Q: What is the target, and where is the site?

A: It is the PH domain of human Rho guanine nucleotide exchange factor 7. The site lies mostly on beta strands, with helix and loop residues contributing.

Q: The target sequence is: DIKTLGNVTYMSQVLIQCAGSEEKNERYLLLFPNVLLMLSASPRMSGFIYQGKLPTTGMTITKLEDSENHRNAFEISGSMIERILVSCNNQQDLQEWVEHLQKQTK

The starting binder is this nanobody: EVQLVESGGGVVQPGGSLRLSCAASGFAVEGSMMYWYRQAAGIERELIASILNSSTINYVDSVKGRFTISRDNSENTMYLQMNSLRAEDTGLYYCAKGEPEFLPGNLLLFIPRYWGQGTLVTVSS

Co-folded model of the target and the binder:
Amino acid sequence: DIKTLGNVTYMSQVLIQCAGSEEKNERYLLLFPNVLLMLSASPRMSGFIYQGKLPTTGMTITKLEDSENHRNAFEISGSMIERILVSCNNQQDLQEWVEHLQKQTK
Amino acid sequence: EVQLVESGGGVVQPGGSLRLSCAASGFAVEGSMMYWYRQAAGIERELIASILNSSTINYVDSVKGRFTISRDNSENTMYLQMNSLRAEDTGLYYCAKGEPEFLPGNLLLFIPRYWGQGTLVTVSS
Repeated sequence: DIKTLGNVTYMSQVLIQCAGSEEKNERYLLLFPNVLLMLSASPRMSGFIYQGKLPTTGMTITKLEDSENHRNAFEISGSMIERILVSCNNQQDLQEWVEHLQKQTK
Repeated sequence: EVQLVESGGGVVQPGGSLRLSCAASGFAVEGSMMYWYRQAAGIERELIASILNSSTINYVDSVKGRFTISRDNSENTMYLQMNSLRAEDTGLYYCAKGEPEFLPGNLLLFIPRYWGQGTLVTVSS
């Protein structure tokens, strides 16, 4: 039940590139105190399609330098997940994600 | 405790402008799904705009191009700038905070759970 996850800490739209794929996908990341949900857009207003979750315990968050291939990006890695490249919409959004996630992984 | 307080409503002539405020407490507006609804007399409350952050904003067709939703994270306040107002915009305007709910089919829907008491907007000659 979603109510057992606690209060939403942060949410925004990002581009996700999973390891081994050249494809970048538009996703919404929804952060709770102990879990990060990955969502995609739904045709229904204010609705999202659940794609999966990652526990925040054990995540490593690495802020990345801007390059030709990504901007405003960080990488998620961990024992339960291959590396995920996350590209945020702007520098403020990147800073918020890194700050929130680094607090929760300590 | 979550609280929402709207202000800024008033009487304005057609073509005029108003800016509504929604002061929030008990949660951060940053990274929250929030809404503006309105209710005209004899009609159900209708969603008119939603905001998640600067990149995720939606409007219903009847207000697109005339209304702008925004927020100020340092003041923990959401705004609705209403321009080119029309008589049919008259009504009680509410802000709301959404909470996520899972529905069948892996659907997650943000449901407005917390509401303010509303601020009245009257557009008349």

How should I read the comparisons?

A: All structures and effects on binding here are computed predictions, with no laboratory measurement behind them. Each step makes replacements in the baseline, the best binder so far. Numbering is sequential along each chain and follows no antibody scheme.

Q: The first step is L107A/L109T, in CDR3. Leu107 only brushes the target, while Leu109 rests on target Arg44 and Ser46. Is the pair tolerated without loss of predicted affinity?

A: No, predicted affinity falls sharply, and no reliable complex emerges. The smaller side chains may support the loop poorly, but the two effects cannot be separated.

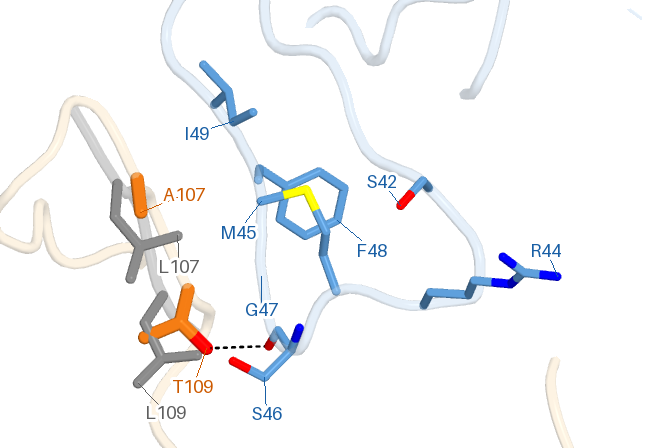
L107A/L109T near target Arg44, Ser46 and Phe48, with old side chains gray, new ones orange and target residues blue. Throughout, dashed lines are the polar contacts of just the one model drawn; the text counts only contacts that most of the models share.

Q: S32N/L109K changes Leu109 again, along with CDR1's Ser32, which has no consistent contact. Is the target predicted to be held more firmly than by the baseline?

A: Yes, more firmly in the model, so this becomes the baseline. Lys109 keeps the contact with target Ser46 and hydrogen-bonds to the Met45 backbone, while Asn32 grazes target Val8 and Thr9. Binder Leu107 and Leu108 gain packing as Met33, Tyr35 and Leu47 lose it. The new bond may steady CDR3, though either replacement could be responsible.

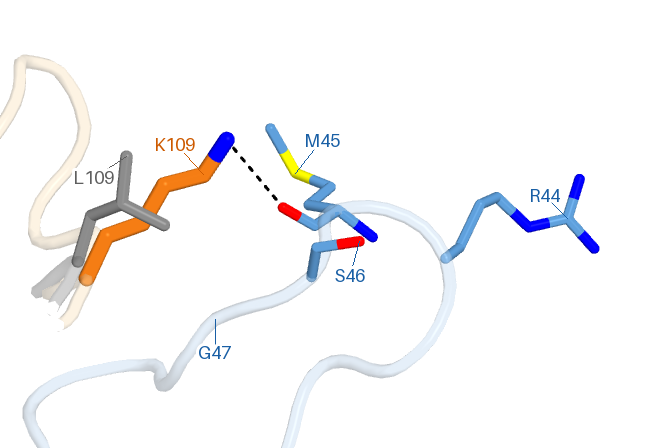
L109K beside target Arg44, Met45, Ser46 and Gly47.

Q: CDR2's Asn53 lightly touches target Met11, Ser12 and Gln13. Is the N53H variant expected to bind less well than the baseline?

A: Yes, it is predicted to bind less well. Yet His53 hydrogen-bonds to target Tyr10 and Asp93 and packs against Ser12, and binder Ser55 gains a bond to target Asn89. These added contacts do not explain the decline.

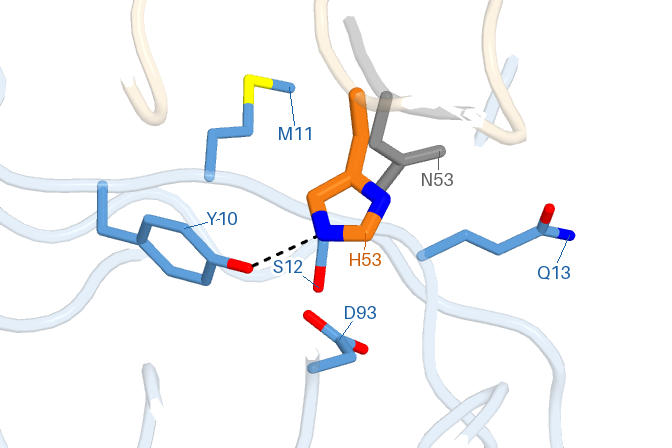
N53H among target Tyr10, Ser12 and Asp93.

Q: CDR1's Gly31 shares a backbone hydrogen bond with target Met11. Does G31N preserve predicted affinity?

A: No, predicted affinity drops. Asn31 lies against target Tyr10 without that bond, and binder Glu30 loses its packing, although Thr56 gains a bond to target Tyr28. A side chain here may hinder the close approach of the backbones.

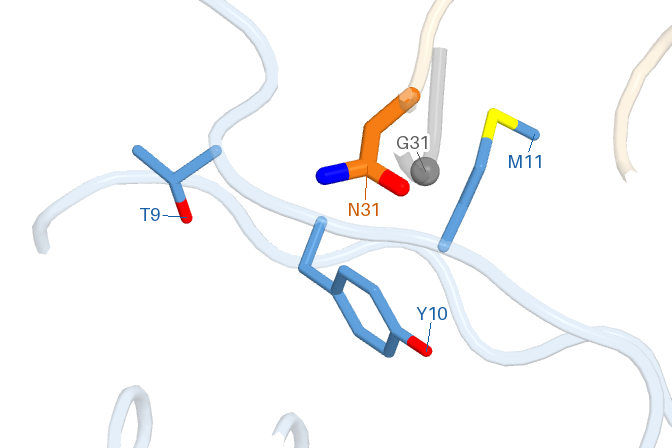
G31N beside target Thr9, Tyr10 and Met11.

Q: In CDR2, Leu52 contacts target Met11 and Tyr28, and Thr56 also meets that tyrosine. Does L52F/T56N give a firmer modelled hold?

A: No, the modelled hold is weaker. Phe52 reaches target Val8, Tyr10 and Met11, but Asn56 makes only glancing contact, and binder Glu30 and Gly31 lose their interactions. The ring may displace CDR1, or the polar asparagine may pack poorly.

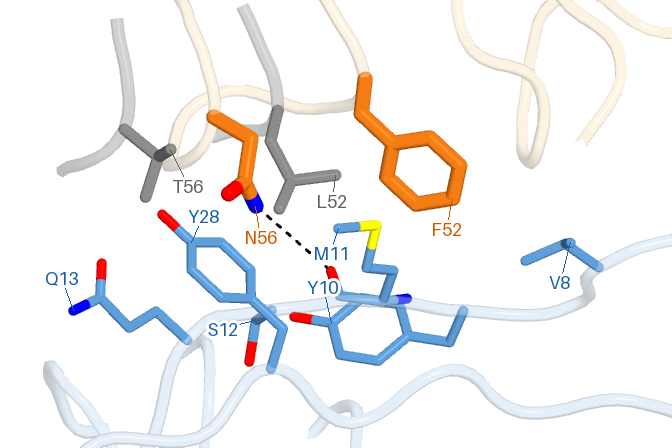
L52F/T56N with target Val8, Tyr10, Met11 and Tyr28.

Q: Glu30 sits against target Tyr10 and Glu96. Leu108 contacts target Leu39 and Phe48, also pairing with the latter's backbone. Is E30R/L108F predicted to bind less well?

A: Yes, computed binding is weaker. Phe108 keeps those contacts and adds target Leu30 and Leu37, but Arg30 finds no stable partner, and binder Gly31 loses its backbone bond. Losses around CDR1 may outweigh the added packing, or the ring may fit awkwardly.

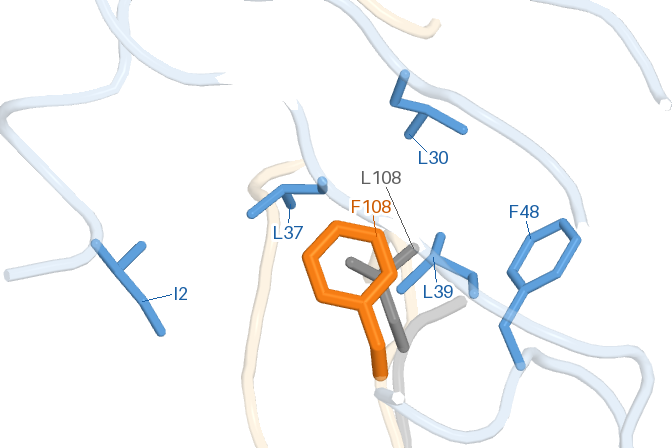
L108F among target Leu30, Leu37, Leu39 and Phe48.

Q: In CDR3, Pro100 nestles against target Ile2, Val8, Leu30 and Phe32. Asn106 rests on target Tyr50 and bonds to it backbone to backbone. Is P100L/N106G tolerated in the prediction?

A: No, expected affinity falls steeply, and the binder cannot be placed with confidence. Removing a proline and adding a glycine both free the backbone, so the loop may lose its shape.

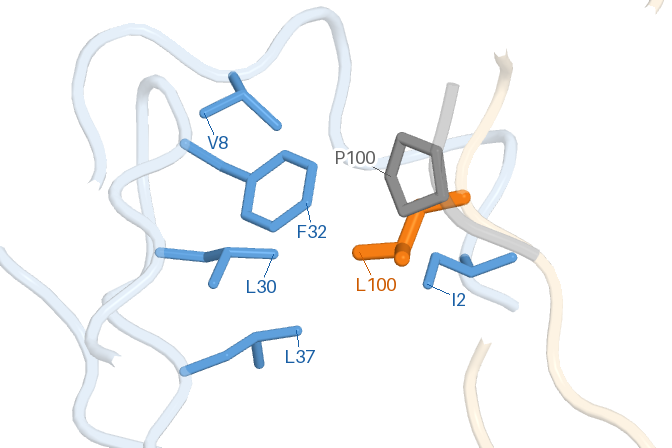
P100L near target Ile2, Val8, Leu30 and Phe32.

Q: E30N/L108Q returns to Glu30, on target Tyr10 and Glu96, and Leu108, on target Leu39 and Phe48. Is the expected grip firmer than the baseline's?

A: No, it is predicted to be far weaker, with no dependable bound structure. Polar glutamine probably suits the hydrophobic patch badly, though Asn30 may contribute.

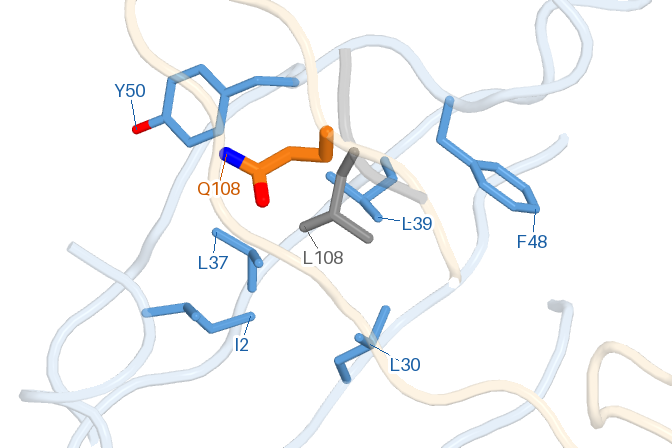
L108Q near target Ile2, Leu39 and Phe48.

Q: CDR3's Phe110 covers target Met11, Leu30 and Phe48. Does F110L bind less well in the model?

A: Yes, modelled binding declines. Leu110 retains target Met11 and Phe48 but loses Leu30, which binder Leu108 now touches. The aromatic ring probably fills this hydrophobic space more completely.

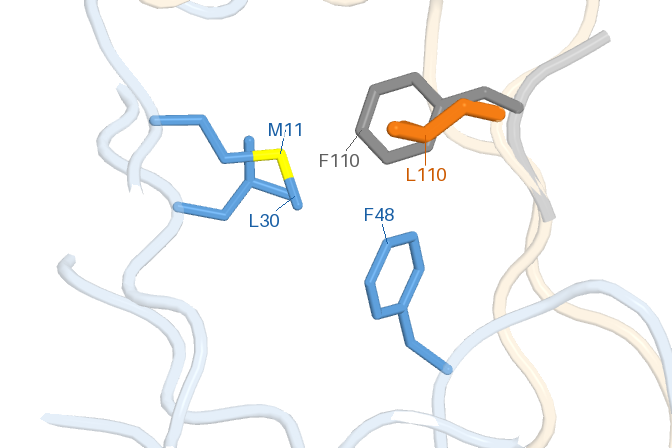
F110L against target Met11, Leu30 and Phe48.

Q: N106G/K109L replaces Asn106, on target Tyr50, and Lys109, on target Met45 and Ser46. Is it tolerated without a predicted cost?

A: No, computed affinity is lower. Gly106 keeps the backbone bond but stops packing on target Tyr50. Leu109 meets target Arg44 and lacks the bond to Met45, while binder Leu107 and Leu108 lose packing. Contacts regained by binder Tyr35, Leu47 and Ser55 apparently cannot offset a looser CDR3.

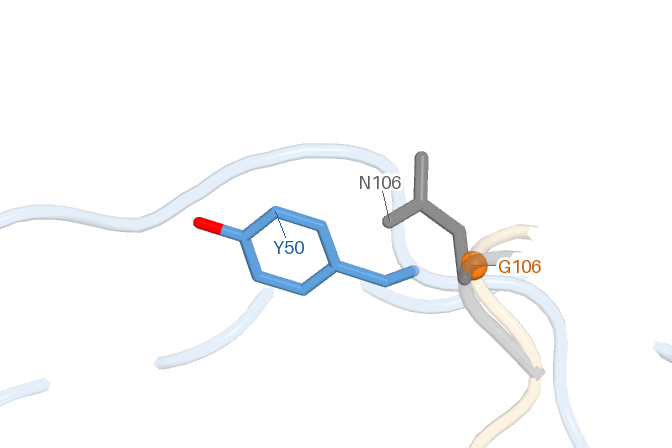
N106G beside target Tyr50.

Q: What about L108Y alone, at the leucine touching target Leu39 and Phe48? Is the target predicted to be bound more firmly?

A: No, much less firmly by prediction, and no convincing arrangement appears. Tyrosine's bulk and hydroxyl may be hard to bury among these nonpolar residues.

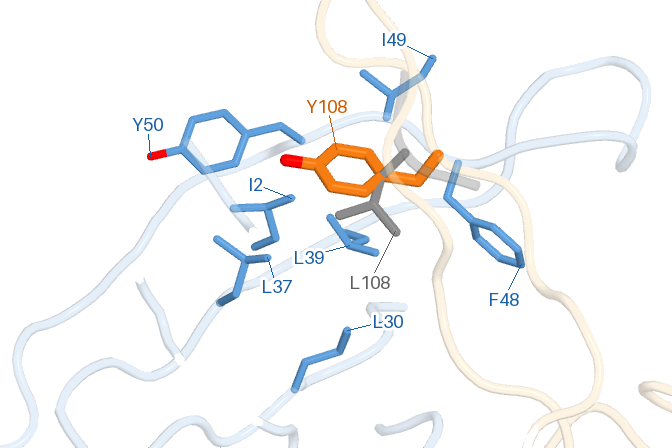
L108Y near target Leu30, Leu37, Leu39 and Phe48.

Q: Lys109 bonds to the target's Met45 backbone and leans on Ser46. Is K109G expected to bind less well?

A: Yes, predicted binding is far poorer, with no trustworthy complex to inspect. This single replacement suggests that the side chain matters, through its contacts or because glycine leaves the loop too flexible.

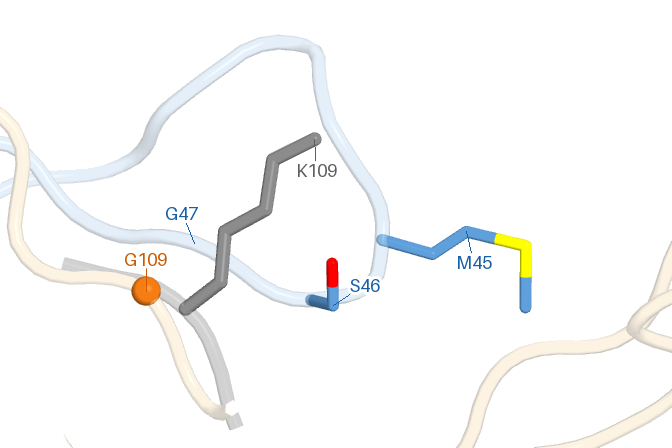
K109G near target Met45, Ser46 and Gly47.

Q: Thr56 rests on target Tyr28. Is T56M tolerated without loss of modelled affinity?

A: Yes, and predicted affinity even improves, making this the baseline. Met56 spans target Met11, Ser12 and Tyr28, and the binder shifts. Its Gly31 switches backbone partner from target Met11 to Val8, Leu52 reaches target Val8, Asn53 settles on target Tyr10, and binder Glu30 loses its packing. The long, flexible, nonpolar side chain probably covers this surface better.

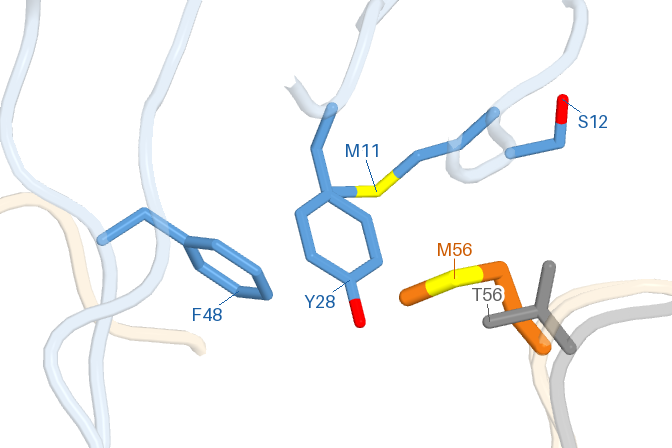
T56M with target Met11, Ser12 and Tyr28, the old binder laid onto the new pose.

Q: Leu52 now touches target Val8 and Met11. Does L52I tighten the predicted hold?

A: No, the predicted hold loosens. Ile52 keeps only target Met11. Binder Gly31 loses its backbone bond and Ser55 loses some contacts, although Pro100 gains packing. Branching nearer the backbone may fit less well than leucine's shape.

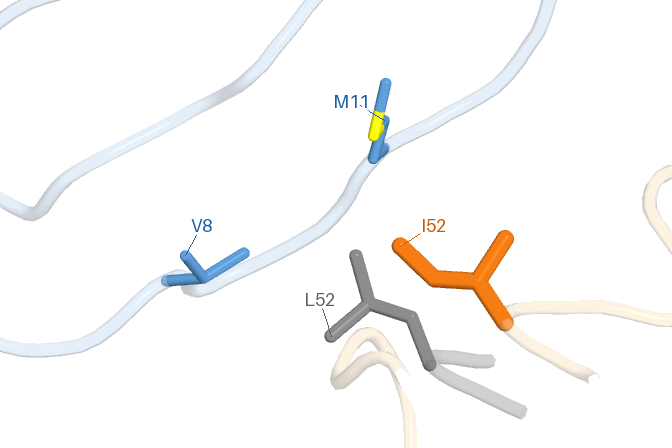
L52I beside target Val8 and Met11.

Q: CDR2's Ser55 hydrogen-bonds to target Tyr10 and Asp93, and lies against Tyr10 and Ser12. Is S55A computed to bind less well?

A: No, it is predicted to bind better, and it joins the baseline. Ala55 simply touches target Ser12, so the contacts alone do not explain the gain. Perhaps serine's bonds fail to repay the cost of taking its hydroxyl out of water.

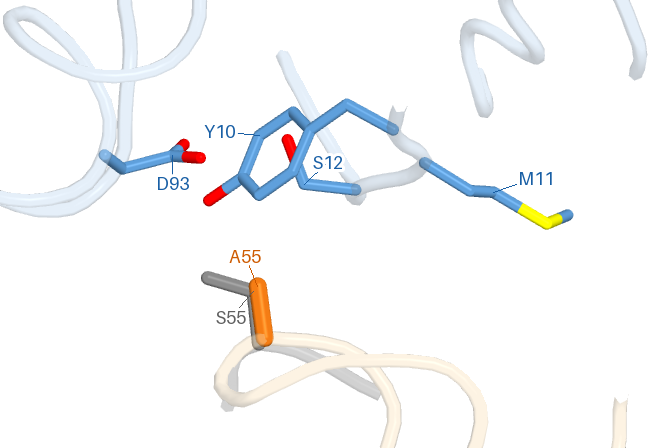
S55A with target Tyr10, Ser12 and Asp93.

Q: Asn53 now lies on target Tyr10 and bonds to the Met11 backbone, while Pro100 touches target Ile2. Is N53Y/P100R tolerated in the model?

A: No, predicted affinity drops greatly. Tyr53 packs against target Tyr10 and Met11 without the bond. Arg100 bonds to the backbones of target Ile2 and Gly6 and reaches Phe32. Binder Met56 gains target Phe48, but CDR2 loses its packing on target Val8 and Ser12. Either larger residue may push that loop out of position.

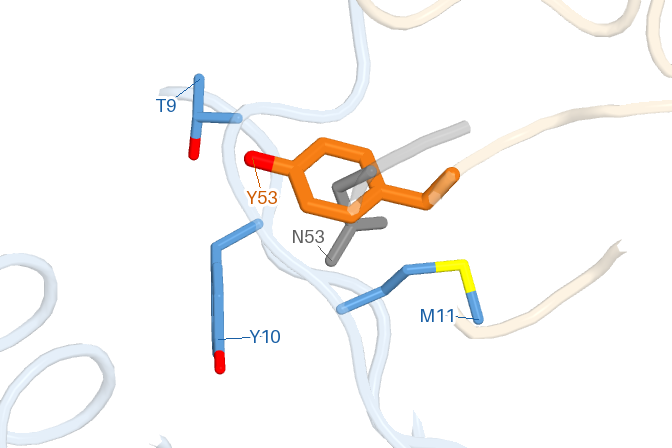
N53Y beside target Thr9, Tyr10 and Met11.

Q: Which design comes out best overall?

A: The one carrying S32N/S55A/T56M/L109K. It is predicted to bind far better than the start, with a confidently modelled interface. Its sequence is: EVQLVESGGGVVQPGGSLRLSCAASGFAVEGNMMYWYRQAAGIERELIASILNSAMINYVDSVKGRFTISRDNSENTMYLQMNSLRAEDTGLYYCAKGEPEFLPGNLLKFIPRYWGQGTLVTVSS

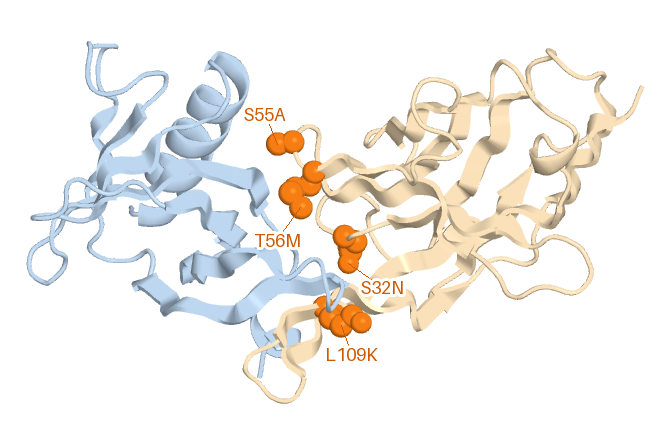
The whole final complex, with the target pale blue, the binder pale orange and side chains that differ from the start as orange spheres.

Q: What does this target want from a binder?

A: The predictions favor a CDR3 that combines backbone pairing with well-fitted hydrophobic side chains. Binder Asn106 and Leu108 pair with the backbones of target Tyr50 and Phe48, while binder Pro100 and Phe102 cover target Ile2. Leucine is preferred at binder position 108, lysine at 109 to reach the target's Met45 backbone, and phenylalanine at 110 to span target Met11, Leu30 and Phe48.

Along target Val8 to Ser12, they favor a binder with glycine at 31 for backbone contact, leucine at 52, a compact asparagine at 53, a small alanine at 55 and a flexible, nonpolar methionine at 56.

They argue against tyrosine at 108, glycine at 109 and rings at 53. Glutamine at 108 and replacing Pro100 also look risky, though that evidence comes only from paired replacements. Extra hydrogen bonds to target Tyr10 and Asp93 bring no predicted reward in these variants, where side-chain fit appears to matter more.